Interviewer: How can a nanobody grip a site that mixes greasy side chains on a helix and strands with charged loops? The target is a bacterial nucleotidyl transferase of the AbiEii/AbiGii toxin family.

Target sequence: MTLNYSKHKAILLQMLKDIYSDPVLAINLGFKGGTAAMLFYDLNRNSVDLDFDLLDGTKGSEVFEKLQKITANYGKVTESRIKRFNLFNVISYATGEPKIKVEVNRRNFGSRYEMKTIFGISMLVMVPEDMFAHKLMAKFVKL

Starting nanobody: EVQLVESGGGVVQPGGSLRLSCVASRISYSLLRMAWYRQTPGNQRDWLATIILNGISAYADSVKGRFTVSRDNAKNTVYLQMNSLRPEDTALYYCRDRQYDYWGQGTLVTVSS

The predicted pose of the binder on its target:
């Protein structure tokens, strides 16, 4: 099976537009991870998922429900969970293509965000210094 | 190191209006994610509204339609316009920076006839 990055990337961008068009999601989600690094910080990555930080810990349930509704518009929801430290929805938009995991980290690490815009979508995005620091810490913890 | 100062509280009759202000002490300080809370004696602070840098905002159900949060970036100020005030809106009102977790000292609003 060959990944169609053009179609997959278009779905990720449309999902980001839907997410950040919802005022509750826009104020409570900080965009991060491989797809944010690819889109905003000129990193050459084959990212297939969306990763966020929850910016207000009291809003986890509302954020989860709104993300569940948005992701369901893009395909079959194959997994949907709310956990102590994260919440996520996994969707399949086409047989044989990679699934999309939309994940929100519920832990507060004091990360910083900035307002960034791409293709008319304005988002709170983790600053590159903090994304690098988290990636470095993940390597040390795994070792 | 950043000080948030609320103002505009006072006494108002039911059905009246007030506009609260929250000013940051540093001109270069970006008000990226700002929120309003209120507190009555013996209770936790209740979230009312949040506004981010580009003006997107959201509200608690208890104030939606009556309260409006806004911002003036040139003045480093966030506002809370409170309309159709009720006695149950009587509280100490706080602004909060959600990125760095700073709180103001609060401004008192009393709604009584």
């Amino acid at each position: 099976m060959t990944l169609n990055y053009s179609k997959h990337k278009a779905i990720l961008l449309q999902m980001l537009k839907d997410i950040y068009s919802d005022p509750v999601l826009a104020i409570n989600l900080g965009f991060k991870g491989g797809t944010a690094a690819m889109l905003f910080y000129d990193l050459n990555r084959n990212s297939v998922d969306l990763d966020f930080d929850l910016l207000d810990g009291t809003k986890g349930s509302e954020v989860f429900e709104k993300l569940q509704k948005i992701t369901a518009n893009y395909g079959k929801v194959t997994e949907s969970r709310i956990k102590r430290f994260n919440l996520f929805n996994v969707i399949s938009y086409a047989t044989g293509e990679p699934k999309i995991k939309v994940e929100v980290n519920r832990r507060n690490f004091g990360s910083r965000y900035e307002m960034k815009t791409i293709f008319g979508i304005s988002m709170l995005v983790m600053v590159p210094e903090d994304m690098f620091a988290h990636k470095l810490m993940a390597k040390f913890v795994k070792l | 190191e950043v000080q948030l100062v609320e103002s505009g509280g006072g006494v108002v009759q039911p059905g009246g209006s007030l506009r609260l202000s929250c000013v940051a002490s540093r001109i270069s300080y970006s008000l990226l994610r700002m929120a309003w809370y209120r507190q009555t004696p013996g209770n936790q602070r209740d979230w009312l509204a949040t506004i981010i840098l580009n003006g997107i905002s959201a509200y608690a159900d208890s104030v939606k339609g009556r309260f409006t949060v806004s911002r003036d970036n040139a003045k480093n100020t966030v506002y809370l316009q409170m309309n159709s005030l009720r006695p149950e809106d009587t509280a100490l009102y706080y602004c909060r920076d959600r990125q760095y977790d700073y709180w103001g000292q609060g401004t008192l609003v009393t709604v009584s006839s």

Designer: It has to bury the greasy parts while satisfying nearby polar groups. Initially, CDR2 covers the target's helix around P23 and I27 and reaches strand residue M115, while CDR1 and CDR3 meet target L55, D56, Y113 and L124. Numbering is sequential along each chain. Every structure and effect on binding here is computed rather than measured.

Interviewer: Each step alters the baseline, the best nanobody so far. Would you expect L32F with S57Q to help it engage the target?

Designer: No, they should hinder it badly. Binder L32 rests on target Y113 and L124, while S57 grazes the helix. Both replacements are bulkier and may crowd the interface, but no reliable complex emerges to show how.

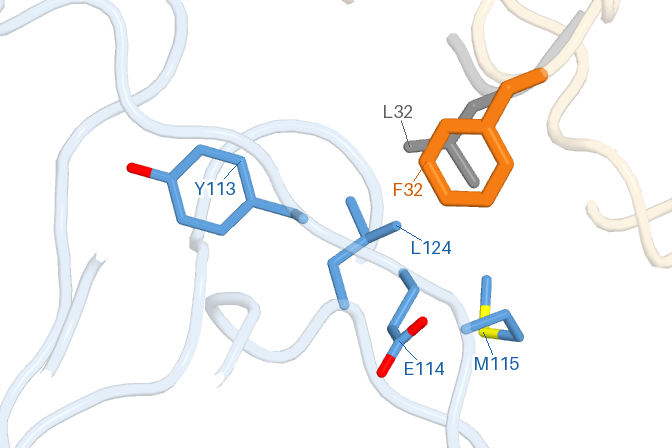
L32F near target Y113 and L124, with the old side chain gray, the new one orange and target residues blue. In every panel, a dashed line is a polar contact in that particular model; the text goes by what most predictions agree on, which may be fewer bonds.

Interviewer: Is the R33K, R98L variant predicted to bind worse?

Designer: Yes, far worse, with no dependable pose. Both arginines hydrogen-bond to the target's L55 backbone, and R98 forms a salt bridge with target D56. Lysine has less reach, and leucine can make neither bond.

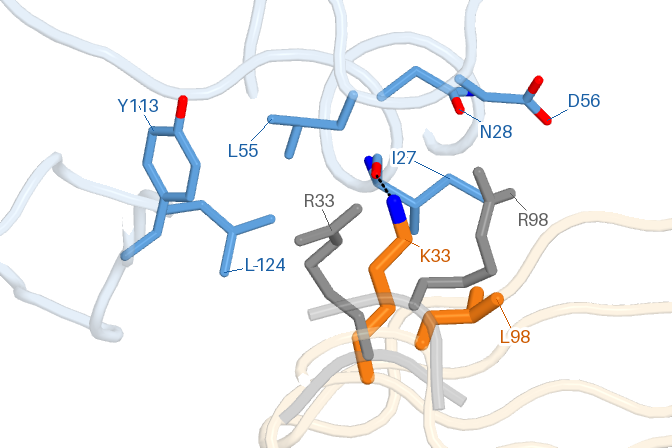
R33K and R98L near target L55 and D56.

Interviewer: Does L32I with Y100E strengthen predicted binding?

Designer: Yes, and this becomes the baseline. Isoleucine touches target Y113 and L124 more lightly than leucine. In CDR3, Y100 has no lasting contact, whereas E100 forms a salt bridge with target R112. That pairing plausibly helps, though neither swap is isolated.

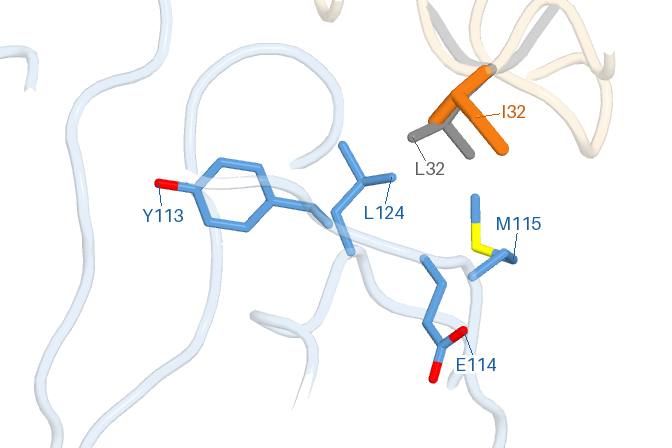
L32I beside target Y113 and L124.

Interviewer: Should L53T with S57N help engagement?

Designer: No, it should suffer greatly. Binder L53 lies against target M115, and threonine offers less greasy surface, while asparagine adds bulk near the helix. Without a trustworthy pose, either could be responsible.

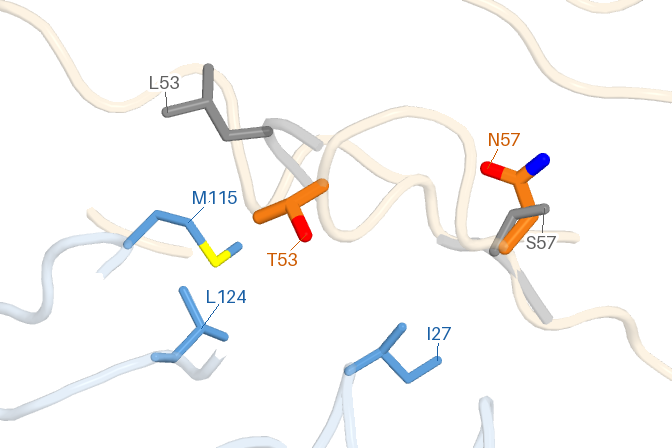
L53T and S57N laid onto the earlier pose, near target I27 and M115.

Interviewer: Is A58V with R98E expected to bind worse?

Designer: Yes, much worse, and its placement is uncertain. Binder A58 nestles among target P23, V24 and I27, where valine may not fit. Glutamate at 98 would put a negative charge near the negative target D56.

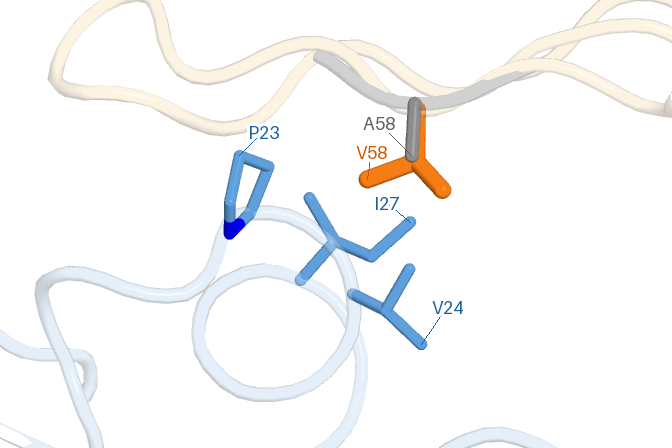
A58V laid onto the earlier pose, beside target P23, V24 and I27.

Interviewer: Do I56L and R98S bring stronger modelled binding?

Designer: No, it roughly matches the baseline, which stays. Binder 56 goes from packing on target P23 and A26 to brushing Y20, A26 and I27. Serine gives up the arginine's contacts, while binder R33 gains a hydrogen bond to the target's I27 backbone. The D56 salt bridge therefore looks dispensable.

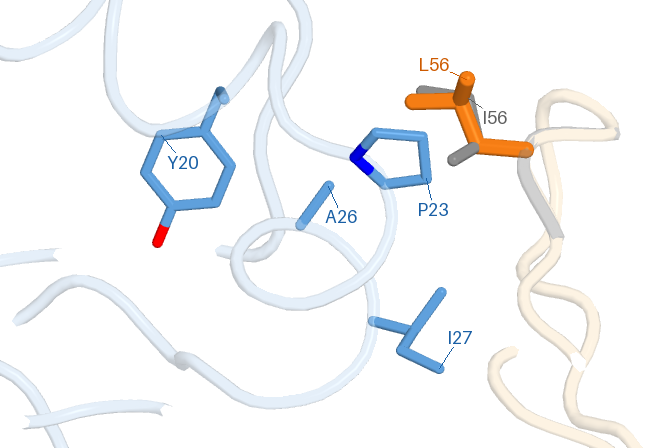
I56L near target Y20, P23, A26 and I27.

Interviewer: Would you expect L53V with Q99N to help?

Designer: No, they should hurt considerably. Valine still meets target M115, and asparagine keeps the hydrogen bond to the target's Y113 backbone. But glutamine's packing on target R112 and Y113 disappears, and binder A58 loses target V24. Shorter side chains may leave a looser fit.

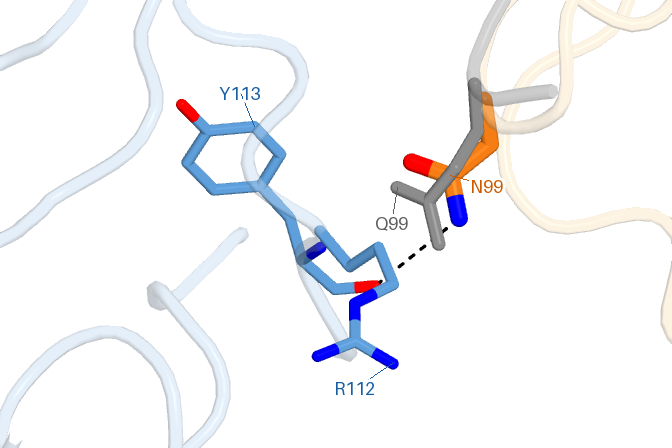
Q99N beside target R112 and Y113.

Interviewer: Is L53F with I56Y worse in the predictions?

Designer: Yes, far worse. Aromatic rings replace the aliphatic side chains on target M115, P23 and A26. They may be too large, but no credible pose confirms that.

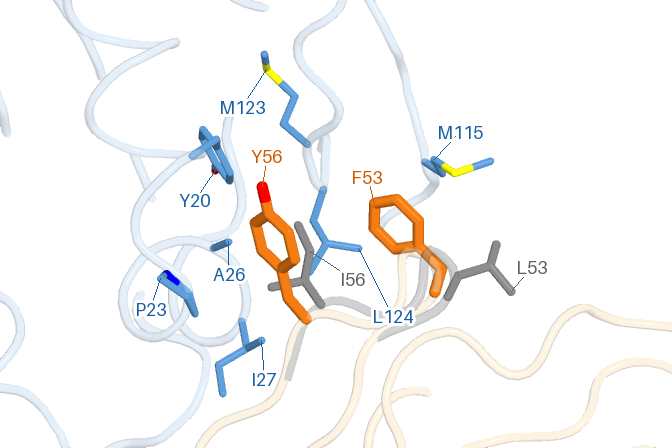
L53F and I56Y near target P23, A26 and M115.

Interviewer: Does L53F paired with S57R strengthen computed binding?

Designer: No, it weakens sharply, again without a settled pose. Arginine adds length and charge where serine skims target P23 and I27. Phenylalanine recurs at the contact with target M115, making it suspect, though never isolated.

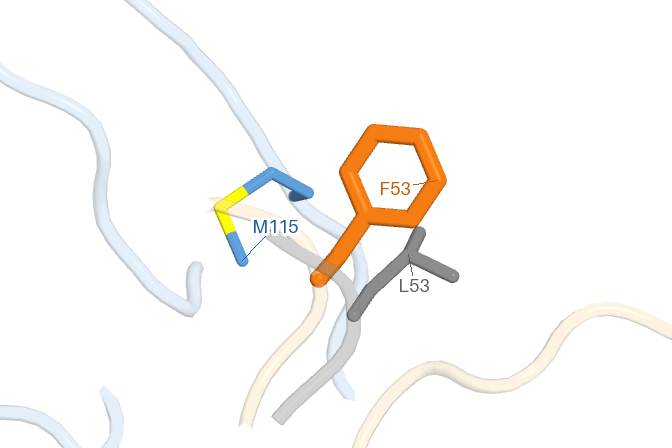
L53F beside target M115.

Interviewer: Should I56A with Q99M help the nanobody engage?

Designer: No, they should hinder it severely, and the pose is unresolved. Alanine offers little to cover target P23 and A26. Methionine lacks the amide of Q99, the residue that hydrogen-bonds to the target's Y113 backbone.

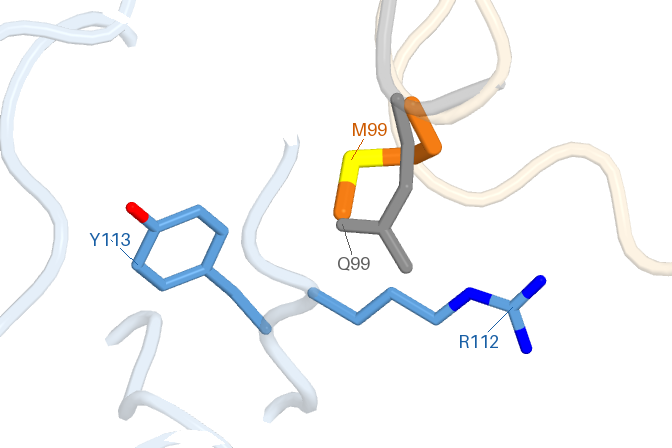
Q99M laid onto the earlier pose, beside target R112 and Y113.

Interviewer: Is I56V with R98M predicted to bind worse?

Designer: No, better, so both carry forward. Valine keeps target P23 but not A26, and binder A58 slips off P23. Methionine only brushes target D56, without arginine's salt bridge or hydrogen bond. These thinner contacts don't explain the gain.

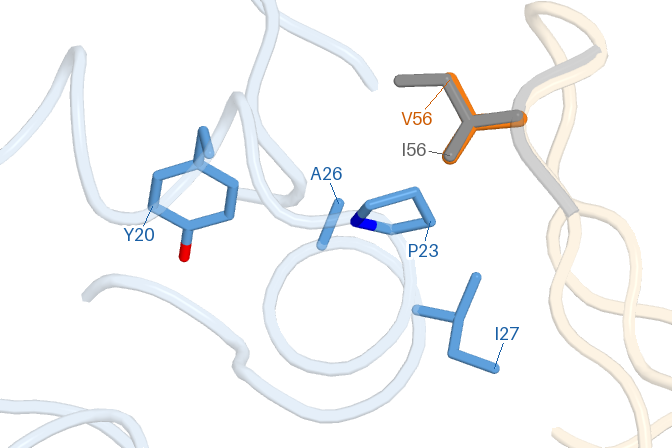
I56V near target P23 and A26.

Interviewer: Do I32L and M98V bring stronger predicted binding?

Designer: No, much weaker. Leucine restores closer packing on target Y113 and L124, but valine grazes target L55 instead of D56, and binder Q99 stops packing on target R112 and Y113. One of the swaps may unsettle CDR3.

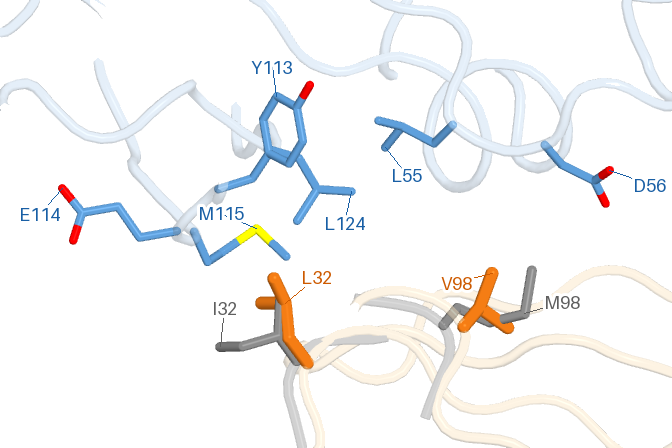
I32L and M98V near target L55, D56, Y113 and L124.

Interviewer: Would you expect S28T with Y29S to help?

Designer: Yes, they should, and they join the baseline. Neither CDR1 position holds a steady target contact before or after, so any benefit is presumably indirect, perhaps through loop shape.

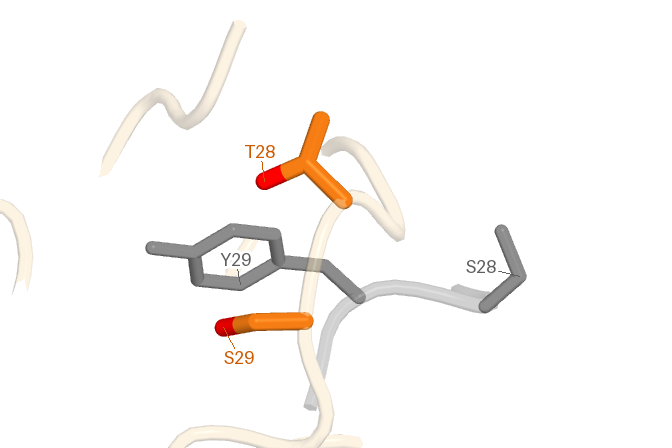
S28T and Y29S, with the old binder laid onto the new pose and no target residue close enough to draw.

Interviewer: Is R33S with I52M worse in the model?

Designer: Yes, far worse, and the nanobody sits differently. Binder R33 holds target L55 and L124, while I52 spans target I27, M115 and L124. Serine instead hydrogen-bonds to the target's Y93 backbone, and methionine meets target N73 and Y74. The original pair probably helps fix the pose.

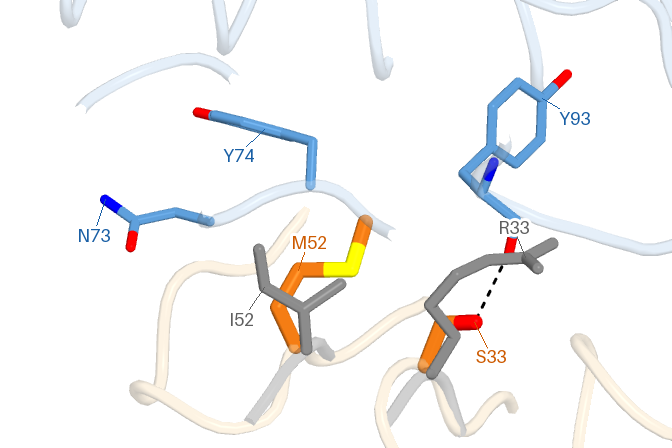
R33S and I52M near target N73, Y74 and Y93, with the old binder laid onto the new pose.

Interviewer: Does L53M with A58Y strengthen expected binding?

Designer: No, it drops steeply, with no convincing complex. Methionine stays greasy opposite target M115, but tyrosine is probably too large for alanine's spot against target P23, V24 and I27.

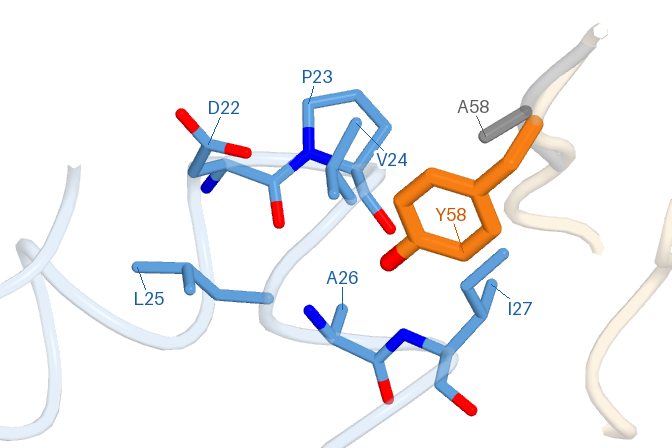
A58Y laid onto the earlier pose, beside target P23, V24 and I27.

Interviewer: Should I32L with V56P help engagement?

Designer: No, they should hinder it. Leucine again packs closer on target Y113 and L124, but proline leaves target P23 and skims A26, I27 and M115. Binder W47 gains target I27, yet binder L53 and N54 lose target M115, and binder R33 loses target L124. Proline may distort CDR2.

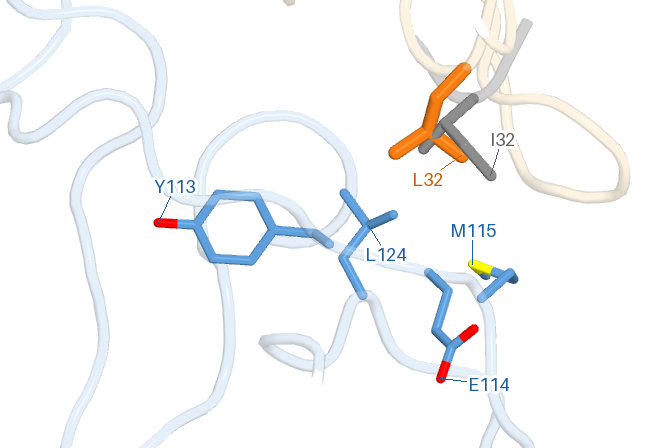
I32L beside target Y113 and L124.

Interviewer: Is T50M with E100K predicted to bind worse?

Designer: Yes, much worse. Methionine keeps threonine's contact with target I27. E100 by now only grazes target R112, and lysine, possibly repelled, makes no lasting contact. Binder R33 shifts its backbone hydrogen bond from target L55 to I27, while binder W47 and A58 lose target K59 and V24, respectively.

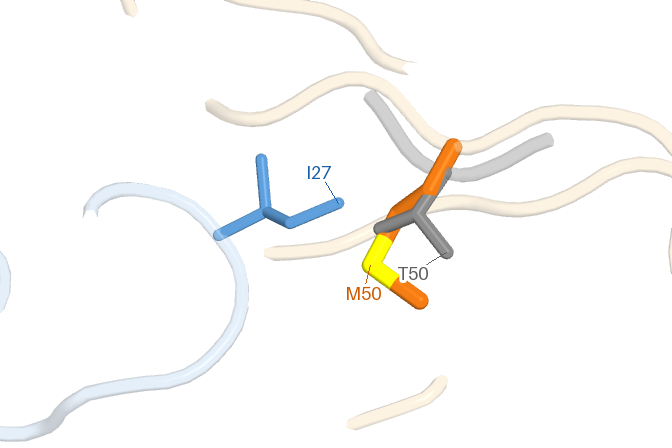
T50M beside target I27.

Interviewer: Do I52Y and N54L bring stronger computed binding?

Designer: No, far weaker, and no pose is reliable. Tyrosine may overfill isoleucine's space among target I27, M115 and L124, while leucine replaces a polar side chain lying on target M115.

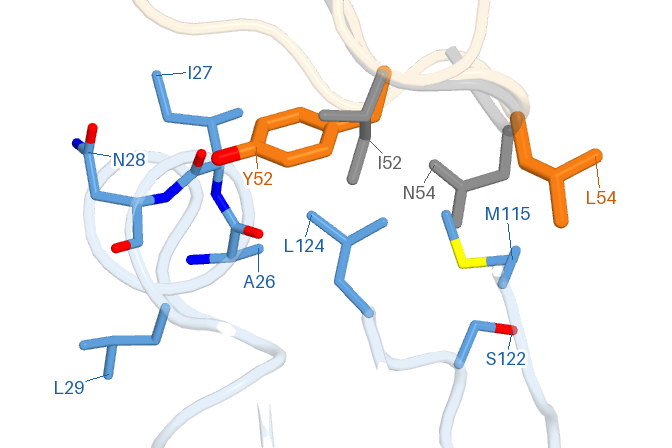
I52Y and N54L laid onto the earlier pose, near target I27, M115 and L124.

Interviewer: Which design comes out best overall?

Designer: The one carrying S28T, Y29S, L32I, I56V, R98M and Y100E. Its interface is confidently modelled, and it is predicted to bind far better than the start.

Final nanobody: EVQLVESGGGVVQPGGSLRLSCVASRITSSLIRMAWYRQTPGNQRDWLATIILNGVSAYADSVKGRFTVSRDNAKNTVYLQMNSLRPEDTALYYCRDMQEDYWGQGTLVTVSS

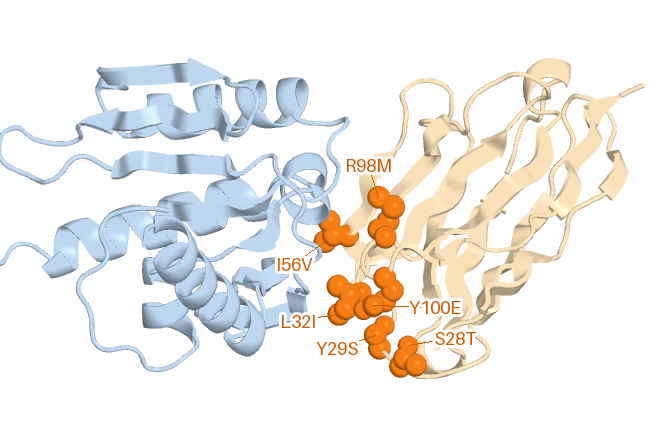
The whole final complex, with the target pale blue, the binder pale orange and changed side chains as orange spheres.

Interviewer: What does this target want from a binder?

Designer: The predictions favor modest, mostly nonpolar CDR2 side chains: T50 and I52 on target I27, L53 and N54 on target M115, and V56 and a small A58 against the helix. Around them, they favor R33 bonding to the target's L55 backbone, Q99 bonding to the target's Y113 backbone, and W47 on target K59. Isoleucine suits binder 32, and methionine at 98 serves without a salt bridge. Glutamate at 100 suits target R112, though that contact is not firm in the final model.

They disfavor aromatic rings at binder 32, 52, 53, 56 and 58, proline at 56, anything larger than serine at 57, shortening 33 or 99, and like charges facing target D56 or R112. Since every swap comes paired, each preference remains an inference.